# Shaping a minibinder for the archaeal protein IPdc08_01048

A tryptophan on a helix, offering both a broad aromatic face and a hydrogen-bond donor, distinguishes this site on the target, the archaeal UPF0201 protein IPdc08_01048. The binder is a 72-residue helical miniprotein. All structures and changes in binding reported here are predictions, not measurements.

Target sequence: MKISLKAVIYPTENSEKVSKAVKNIFPDLKLEVEKRKGYSVIKGKAKEIKALEKLYKMLRKEKILDTARNALMRTKQEDKVFFTINKQAAYVGRLNFSVESTLGAIEVEIEDGNIDVFIDWLAPETFEGKEI

Starting binder sequence: SLRERLRELKRQAREVINDYVFLDDDDDDDKKERIREKIEEIIEEMEEIEDELNERERKIIENAKQFLKELQ

Predicted structure:
Amino acid sequence: MKISLKAVIYPTENSEKVSKAVKNIFPDLKLEVEKRKGYSVIKGKAKEIKALEKLYKMLRKEKILDTARNALMRTKQEDKVFFTINKQAAYVGRLNFSVESTLGAIEVEIEDGNIDVFIDWLAPETFEGKEI
Amino acid sequence: SLRERLRELKRQAREVINDYVFLDDDDDDDKKERIREKIEEIIEEMEEIEDELNERERKIIENAKQFLKELQ
């Protein structure tokens, strides 16, 4: 499994706040900040599903499994999924998959040889509000 | 039924993935070994029904077995 995370830090944004937004969802991910011309980029990588523990718990606590599954299924390729998390929501400890800000999103890519098993683990189908 | 057994094995696979993900570094070695044993039991049960499944269902089981093997 390969987990890749990217978030752009625009000149009008606070680097520490964007870092906190990412850490609120991925607390165990090691983050690196790369400077570019006119902006910065936060990057994170992991190889272990354990890095997704907080995300897993938040999806269930906030009861957004169906929304998350739809987001994953829309982007599914043979061995990859891609999703975006709203930075402002993440900063206040909320999970939101919409990209409605001109300041971009937290971009996450998951690569695994058994991607359907991963999707079913993270965001299973539900029936009458229960995981099936 | 076979369909019910497949559904239950998929559910058990998700549960053991959780058991692995929620392991603390401070958890004792006995707990870690019980999780490995549970993974092996689930894989073995998947192999028991594999020949009775259709092609699509067999692919699902193969992917689940491989995912579980890679956790370890």
């Amino acid at each position: 499994m390969k987990i890749s995370l990217k978030a752009v830090i625009y000149p009008t944004e606070n680097s520490e706040k964007v870092s906190k937004a990412v850490k609120n969802i991925f607390p165990d991910l090691k983050l690196e900040v790369e400077k570019r011309k006119g902006y910065s980029v936060i990057k994170g990588k992991a190889k272990e599903i354990k890095a997704l523990e907080k995300l897993y718990k938040m999806l269930r606590k906030e009861k957004i499994l169906d929304t998350a599954r739809n987001a994953l299924m829309r982007t599914k390729q043979e061995d990859k999924v891609f999703f975006t998390i709203n930075k402002q929501a993440a900063y206040v400890g909320r999970l939101n998959f919409s990209v409605e800000s001109t300041l971009g999103a937290i971009e996450v890519e998951i690569e695994d040889g058994n991607i359907d098993v991963f999707i079913d683990w993270l965001a299973p189908e539900t029936f009458e509000g229960k995981e099936i | 039924s076979l369909r019910e057994r497949l559904r239950e094995l998929k559910r058990q696979a998700r549960e053991v993935i959780n058991d692995y993900v929620f392991l603390d570094d401070d958890d004792d070695d006995d707990k870690k070994e019980r999780i490995r044993e549970k993974i092996e039991e689930i894989i073995e049960e998947m192999e028991e029904i594999e020949d009775e499944l259709n092609e699509r269902e067999r692919k699902i089981i193969e992917n689940a077995k491989q995912f579980l093997k890679e956790l370890q």

At the outset, binder helix 1 lays Arg14, Ile17 and Val21 against target Trp121, while binder Asn18 hydrogen-bonds to target Tyr56 and Trp121. On binder helix 3, Phe67 rests among target Met1, Ile49, Asp112, Asn114, Val117 and Phe118. Each design is made from, and compared with, the best so far, called the incumbent.

## Helix 3 beside target Asn114 and Val117

N63W is likely, relative to the incumbent, strongly detrimental to binding the target. Binder Asn63 lies against target Asn114, whereas the tryptophan variant cannot be placed on the target with confidence. A bulky ring may be hard to accommodate at this polar spot. The change is discarded.

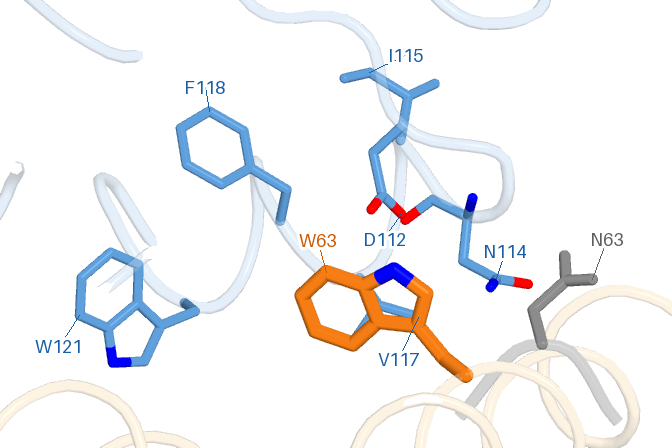
N63W overlaid on the earlier design's pose, with the old side chain gray, the new one orange and target residues, including Asn114, Val117 and Phe118, blue. These views use one predicted model apiece and draw its polar contacts as dashes; a bond that most other predictions lack is treated as absent in the text.

Relative to the incumbent, A64V is predicted to make a better binder. Alanine and valine alike only graze target Val117, so the local contacts do not explain the gain. Elsewhere, binder Val21 and Leu23 acquire backbone hydrogen bonds to target Lys50, perhaps through a small shift in seating. A64V is carried forward.

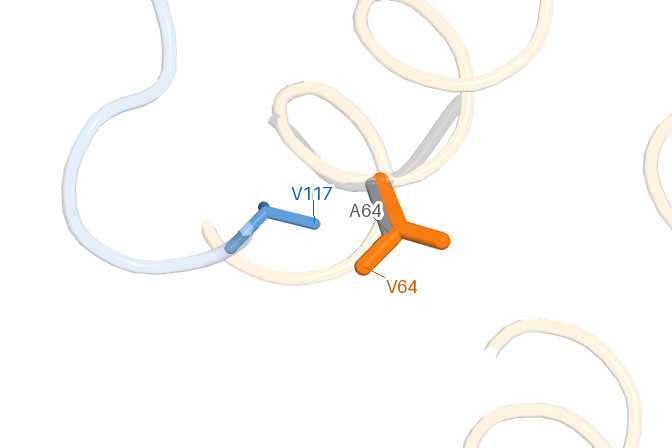
A64V beside target Val117.

## The end of helix 1, its loop and the helix 3 flank

With D24R, the computed affinity for the target rises. Asp24, in the binder's loop, has no lasting partner on the target, but arginine forms a salt bridge with target Glu53. That pairing apparently outweighs the nearby positive charge of target Lys57, the loss of the new backbone bonds to target Lys50, and the withdrawal of binder Gln66 from target Asn114. D24R is kept.

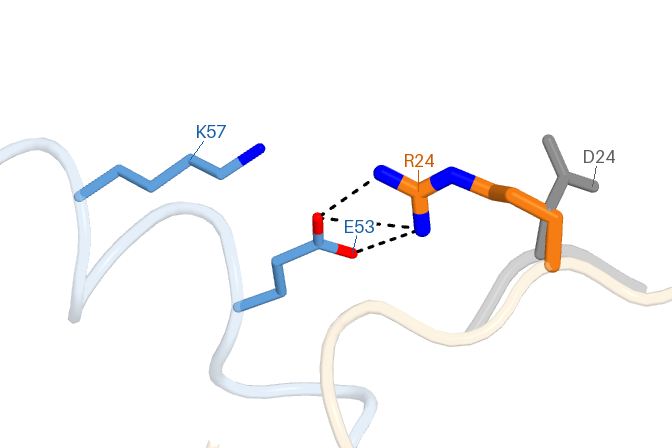
D24R with target Glu53 and Lys57.

For F22E, the predicted consequence for complex formation is no appreciable difference. Phe22 on binder helix 1 covers target Glu53, Tyr56 and Lys57, while glutamate merely brings a like charge near Glu53. Binder Asn18 also loses its hydrogen bonds, although binder Gln66 regains contact with target Asn114. The ring seems to contribute less than its packing suggests. The incumbent stands.

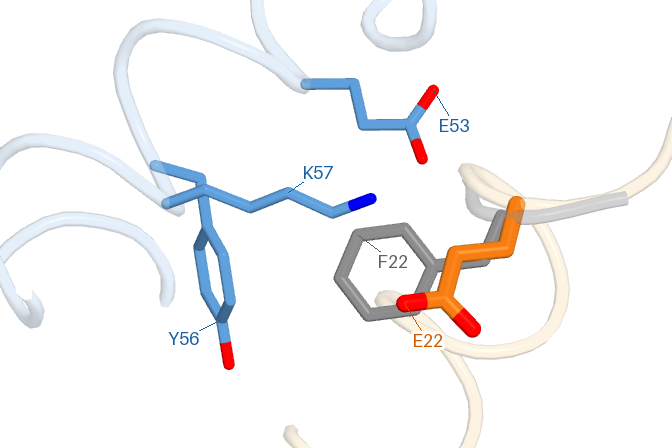
F22E with target Glu53, Tyr56 and Lys57.

The variant combining V21L, L23D and E70Q is expected to bind the target far worse. In the incumbent, binder Val21 nestles against target Ile49, Glu53 and Trp121, binder Leu23 brushes target Lys50, and binder Glu70 lies near the like-charged target Asp112. No reliable arrangement emerges for the variant, and the loss cannot be assigned to any single change. All three are dropped.

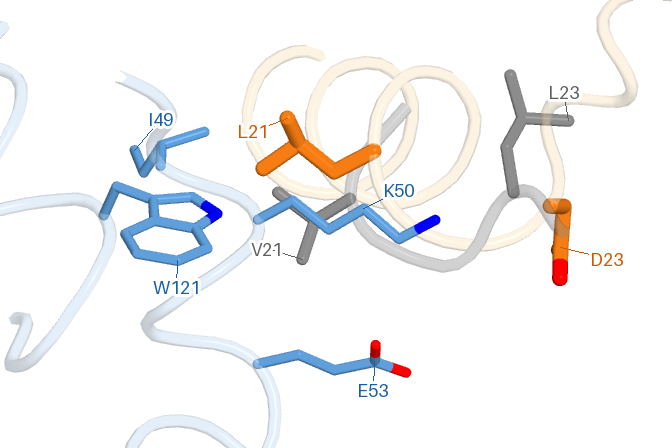
V21L and L23D with target Ile49, Lys50, Glu53 and Trp121.

Together, F22E, Q66S and E70R are likely beneficial for binding the target. On binder helix 3, Arg70 replaces repulsion from target Asp112 with a salt bridge and hydrogen-bonds to target Asn114. Binder Ser66 also bonds to Asn114, which glutamine had only skimmed. Binder Arg14 gains packing against target Asp120 and Pro124, and binder Leu23 recovers its backbone bond to target Lys50.

Against this, the binder gives up the Phe22 packing, the Asn18 hydrogen bonds and the Asn63 packing. Because F22E alone is neutral, the helix 3 pair plausibly supplies the gain, though neither change is isolated. All three enter the incumbent.

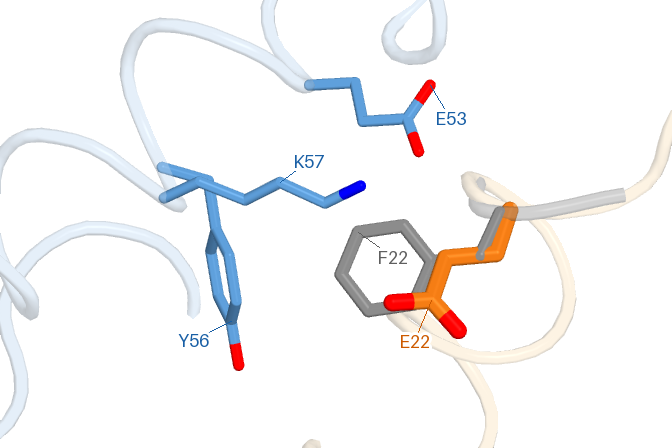
F22E, one of the combined changes, near target Glu53, Tyr56 and Lys57.

## The Phe67 patch and its polar rim

Relative to the incumbent, R14M, R24P and F67V make a poorer predicted binder. Binder Met14 still meets target Asp120 and Trp121, but lacks arginine's contact with target Pro124 and its hydrogen bond to the backbone of target Ile132. Binder Pro24 forfeits the salt bridge to target Glu53, and the smaller Val67 no longer reaches target Met1, Ile49 or Asp112. Any of these losses could matter, and new contacts, including a salt bridge from binder Lys10 to target Asp120, evidently fail to compensate. The design is set aside.

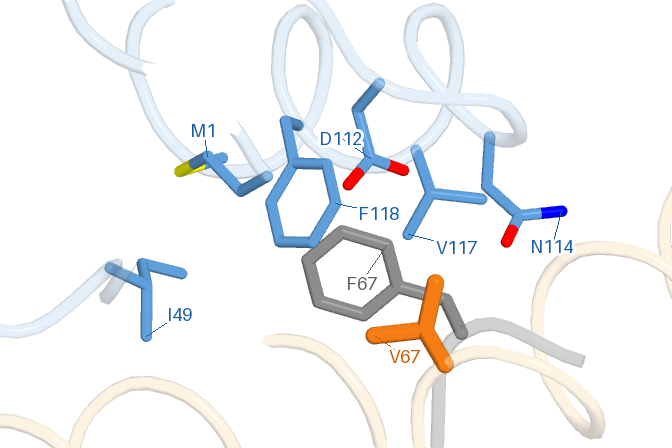
F67V among target Met1, Ile49, Asp112, Asn114, Val117 and Phe118.

N63E makes essentially no difference to modelled complex formation. Binder Asn63 now sits at the fringe of target Asn114 and Val117, and glutamate adds a hydrogen bond to Asn114. Such a bond may do little more than replace one with water. Asparagine stays.

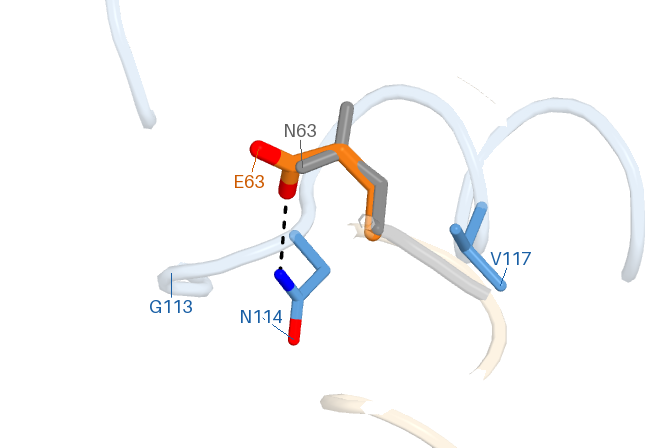
N63E with target Gly113, Asn114 and Val117.

The N63L variant is predicted to bind the target much worse. Leucine leans on target Asn114 and makes a backbone hydrogen bond to it, but binder Ser66 and Phe67 lose their bonds to that residue, and Phe67 parts from target Asp112. Taken with tryptophan and glutamate, this suggests that position 63 accepts polar side chains, while hydrophobic ones disturb the surrounding fit. N63L is rejected.

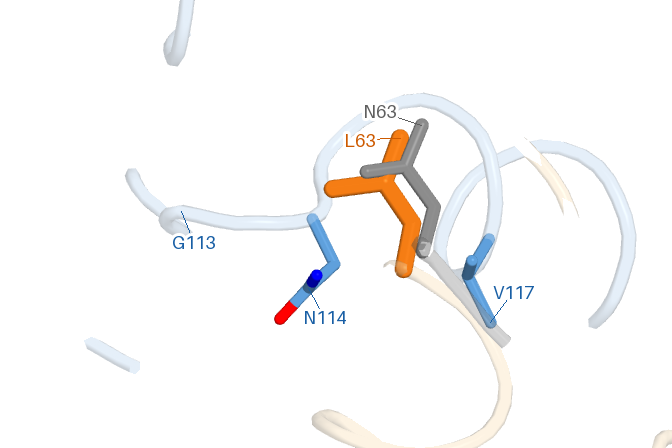
N63L with target Gly113, Asn114 and Val117.

F67Q is likely to be severely detrimental to binding. Binder Phe67 spans a largely nonpolar patch that includes target Met1, Ile49, Val117 and Phe118, and with glutamine there is no trustworthy model of the complex. A flexible amide presumably cannot replace the ring's hydrophobic surface. Phenylalanine remains.

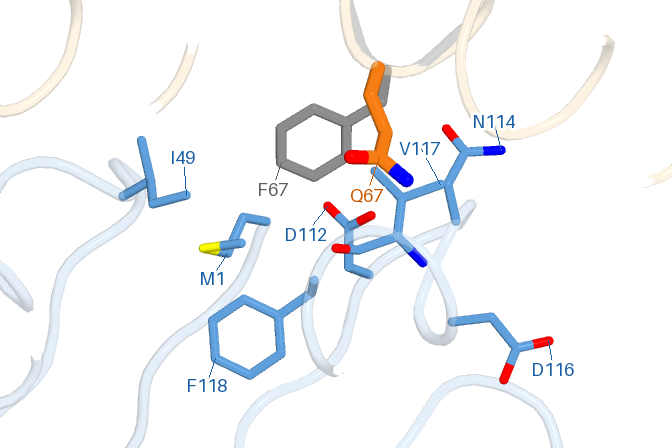
F67Q overlaid on the earlier design's pose, with target residues including Met1, Ile49, Val117 and Phe118.

## Along helix 1

Relative to the incumbent, R7M is expected to give an equivalent binder. Neither arginine nor methionine at this early position of helix 1 engages the target consistently, which probably explains why removing the charge matters so little. The change is not retained.

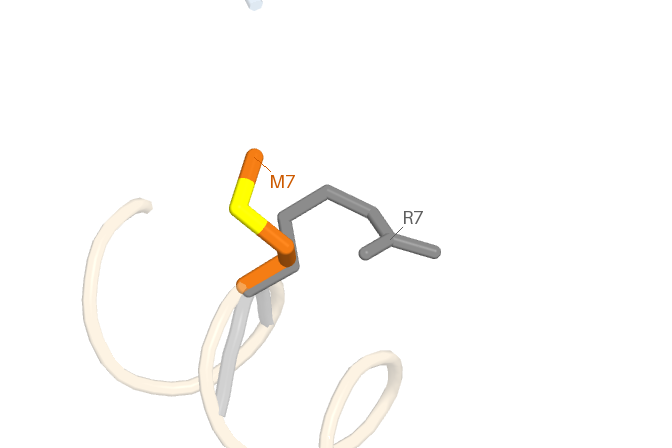
R7M, with no target residue near enough to be drawn.

With N18T, the modelled affinity for the target rises. In the incumbent, binder Asn18 simply rests against target Tyr56. Threonine keeps that contact and restores the hydrogen bonds to target Tyr56 and Trp121 that disappeared earlier. Its short, branched side chain may hold the hydroxyl in a good position for the polar groups of both rings. N18T joins the incumbent.

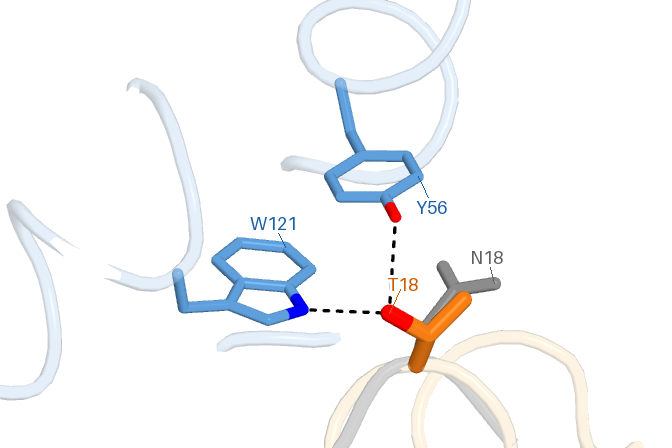
N18T with target Tyr56 and Trp121.

## The middle of helix 3

For S66N, the computed effect on complex formation is negligible. Binder Ser66 hydrogen-bonds to target Asn114, whereas asparagine makes only a glancing contact. This particular bond therefore appears dispensable, perhaps because other binder residues also engage Asn114. Serine is kept.

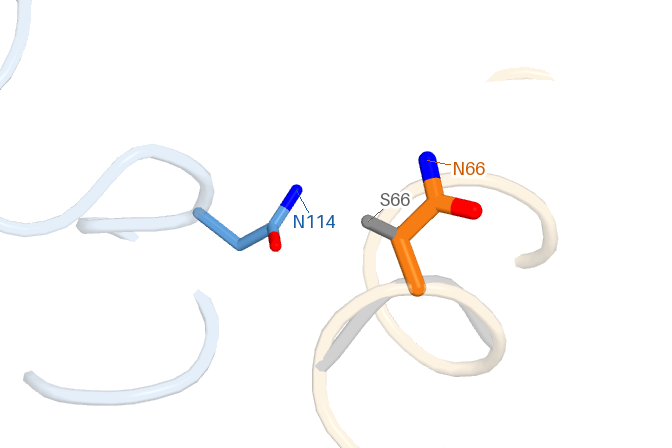
S66N beside target Asn114.

The V64Y variant is predicted to bind the target about as well. Where binder Val64 hardly reaches target Val117, tyrosine presses against target Val117 and Asp120 and hydrogen-bonds to the latter. The extra contacts bring no advantage, possibly because stripping water from the aspartate offsets them. Valine stays.

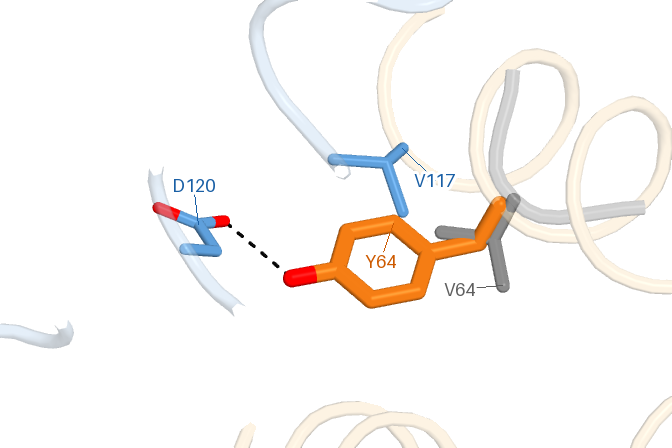
V64Y with target Val117 and Asp120.

## The surface around target Trp121 and Ile49

In combination, R14F, I17M and L71Y are likely detrimental to binding the target. Binder Phe14 adds contact with target Val117 but sacrifices arginine's hydrogen bond to the target Ile132 backbone. Binder Met17 only grazes target Trp121, where isoleucine packed, while binder Tyr71 meets target Ile49 more fully than leucine did.

Elsewhere, binder Glu22 gains contact with target Lys57, binder Tyr20 and Phe67 lose backbone bonds to target Lys50 and Asn114 respectively, and Phe67 leaves target Asp112. Added bulk may unsettle the fit, but the individual effects cannot be separated. None of the changes is kept.

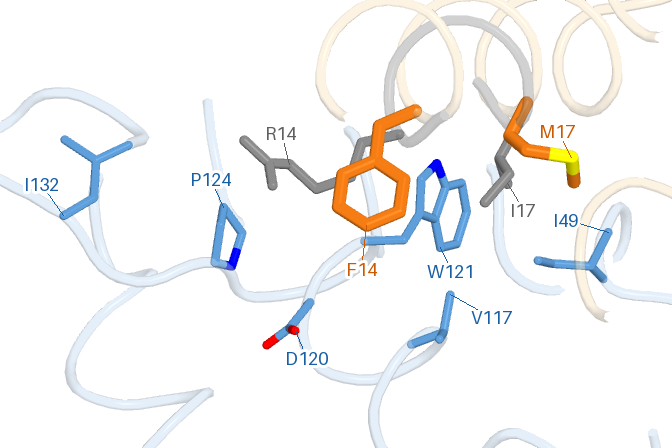
R14F and I17M with target Ile49, Val117, Asp120, Trp121, Pro124 and Ile132.

Relative to the incumbent, V21L alone makes a poorer predicted binder. Leucine touches the same target residues as valine, namely Ile49, Lys50, Glu53 and Trp121, and adds a backbone bond to Lys50. Binder Glu22 also ceases to crowd target Glu53. These contacts do not account for the loss, although the longer side chain may fit the space less comfortably. Val21 is retained.

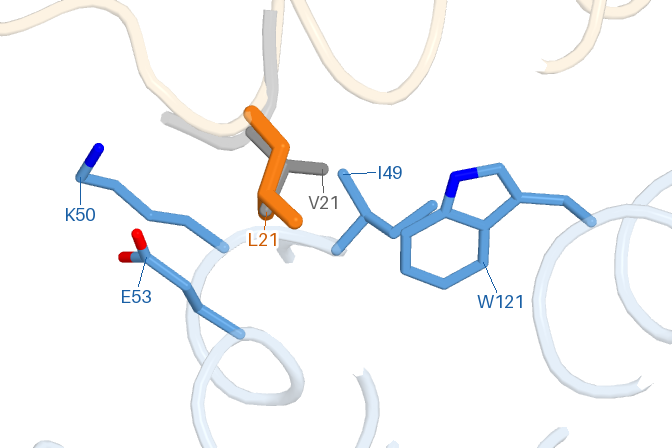
V21L with target Ile49, Lys50, Glu53 and Trp121.

## The charged edges at target Asp112 and Glu53

With N63S, S66E and R70N, the predicted affinity stays about where it was. Binder Ser63 and Glu66 preserve the hydrogen bonds to target Asn114 and add packing against it. Binder Asn70 loses arginine's salt bridge to target Asp112 and its bond to Asn114, and the Phe67 backbone bond also goes. The gains and losses may cancel, suggesting that more than one polar arrangement suits this rim. The incumbent is unchanged.

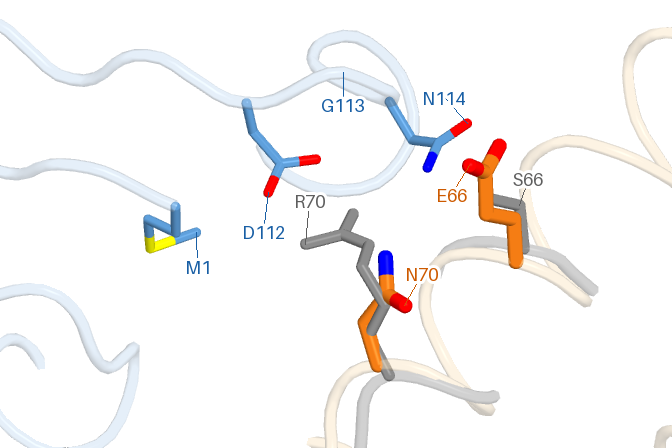
R70N and S66E with target Met1, Asp112, Gly113 and Asn114.

For E22K, the expected consequence for complex formation is neither gain nor loss. Lysine removes the like-charge pairing with target Glu53, but only brushes that residue and target Lys57, and binder Tyr20 loses its backbone bond to target Lys50. With aromatic, acidic and basic side chains faring alike, position 22 appears permissive. Glutamate remains.

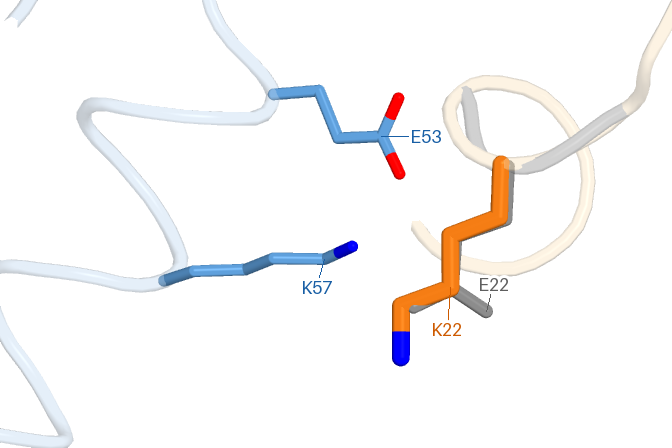
E22K with target Glu53 and Lys57.

## The interface as a whole

The best design overall carries N18T, F22E, D24R, A64V, Q66S and E70R. It is predicted to bind far better than the starting design, and its interface is modelled with confidence.

Final binder sequence: SLRERLRELKRQAREVITDYVELRDDDDDDKKERIREKIEEIIEEMEEIEDELNERERKIIENVKSFLKRLQ

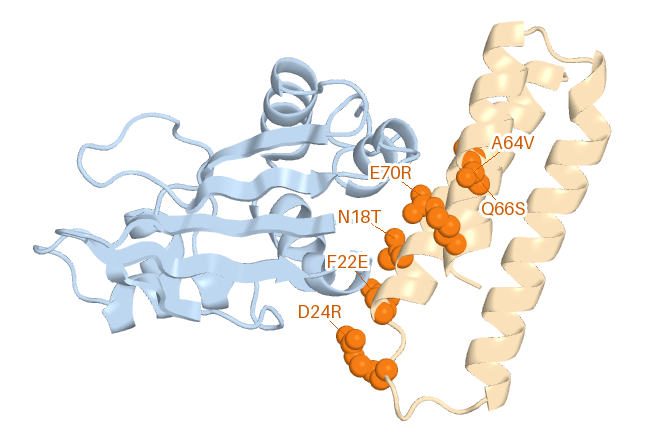
The whole final complex, with the target pale blue, the binder pale orange and the side chains that differ from the start as orange spheres.

The predictions favor a binder that covers two nonpolar surfaces. On helix 3, position 67 calls for a large hydrophobic ring, as in phenylalanine, over target Met1, Ile49, Val117 and Phe118. On helix 1, a compact valine at 21 is preferred against target Ile49 and Trp121, with threonine at 18 bonding to target Tyr56 and Trp121. Binder Arg14, Ile17 and Tyr20 complete this face, although none is tested alone.

At the edges, the predictions favor arginine at binder position 24 opposite target Glu53, valine over alanine at 64, and polar side chains at 63, 66 and 70 around target Asn114. Pairing binder Arg70 with target Asp112 is one workable arrangement, and binder positions 7 and 22 leave room for variation. The changes to avoid are a bulky hydrophobic residue at 63, leucine at 21 and loss of the ring at 67.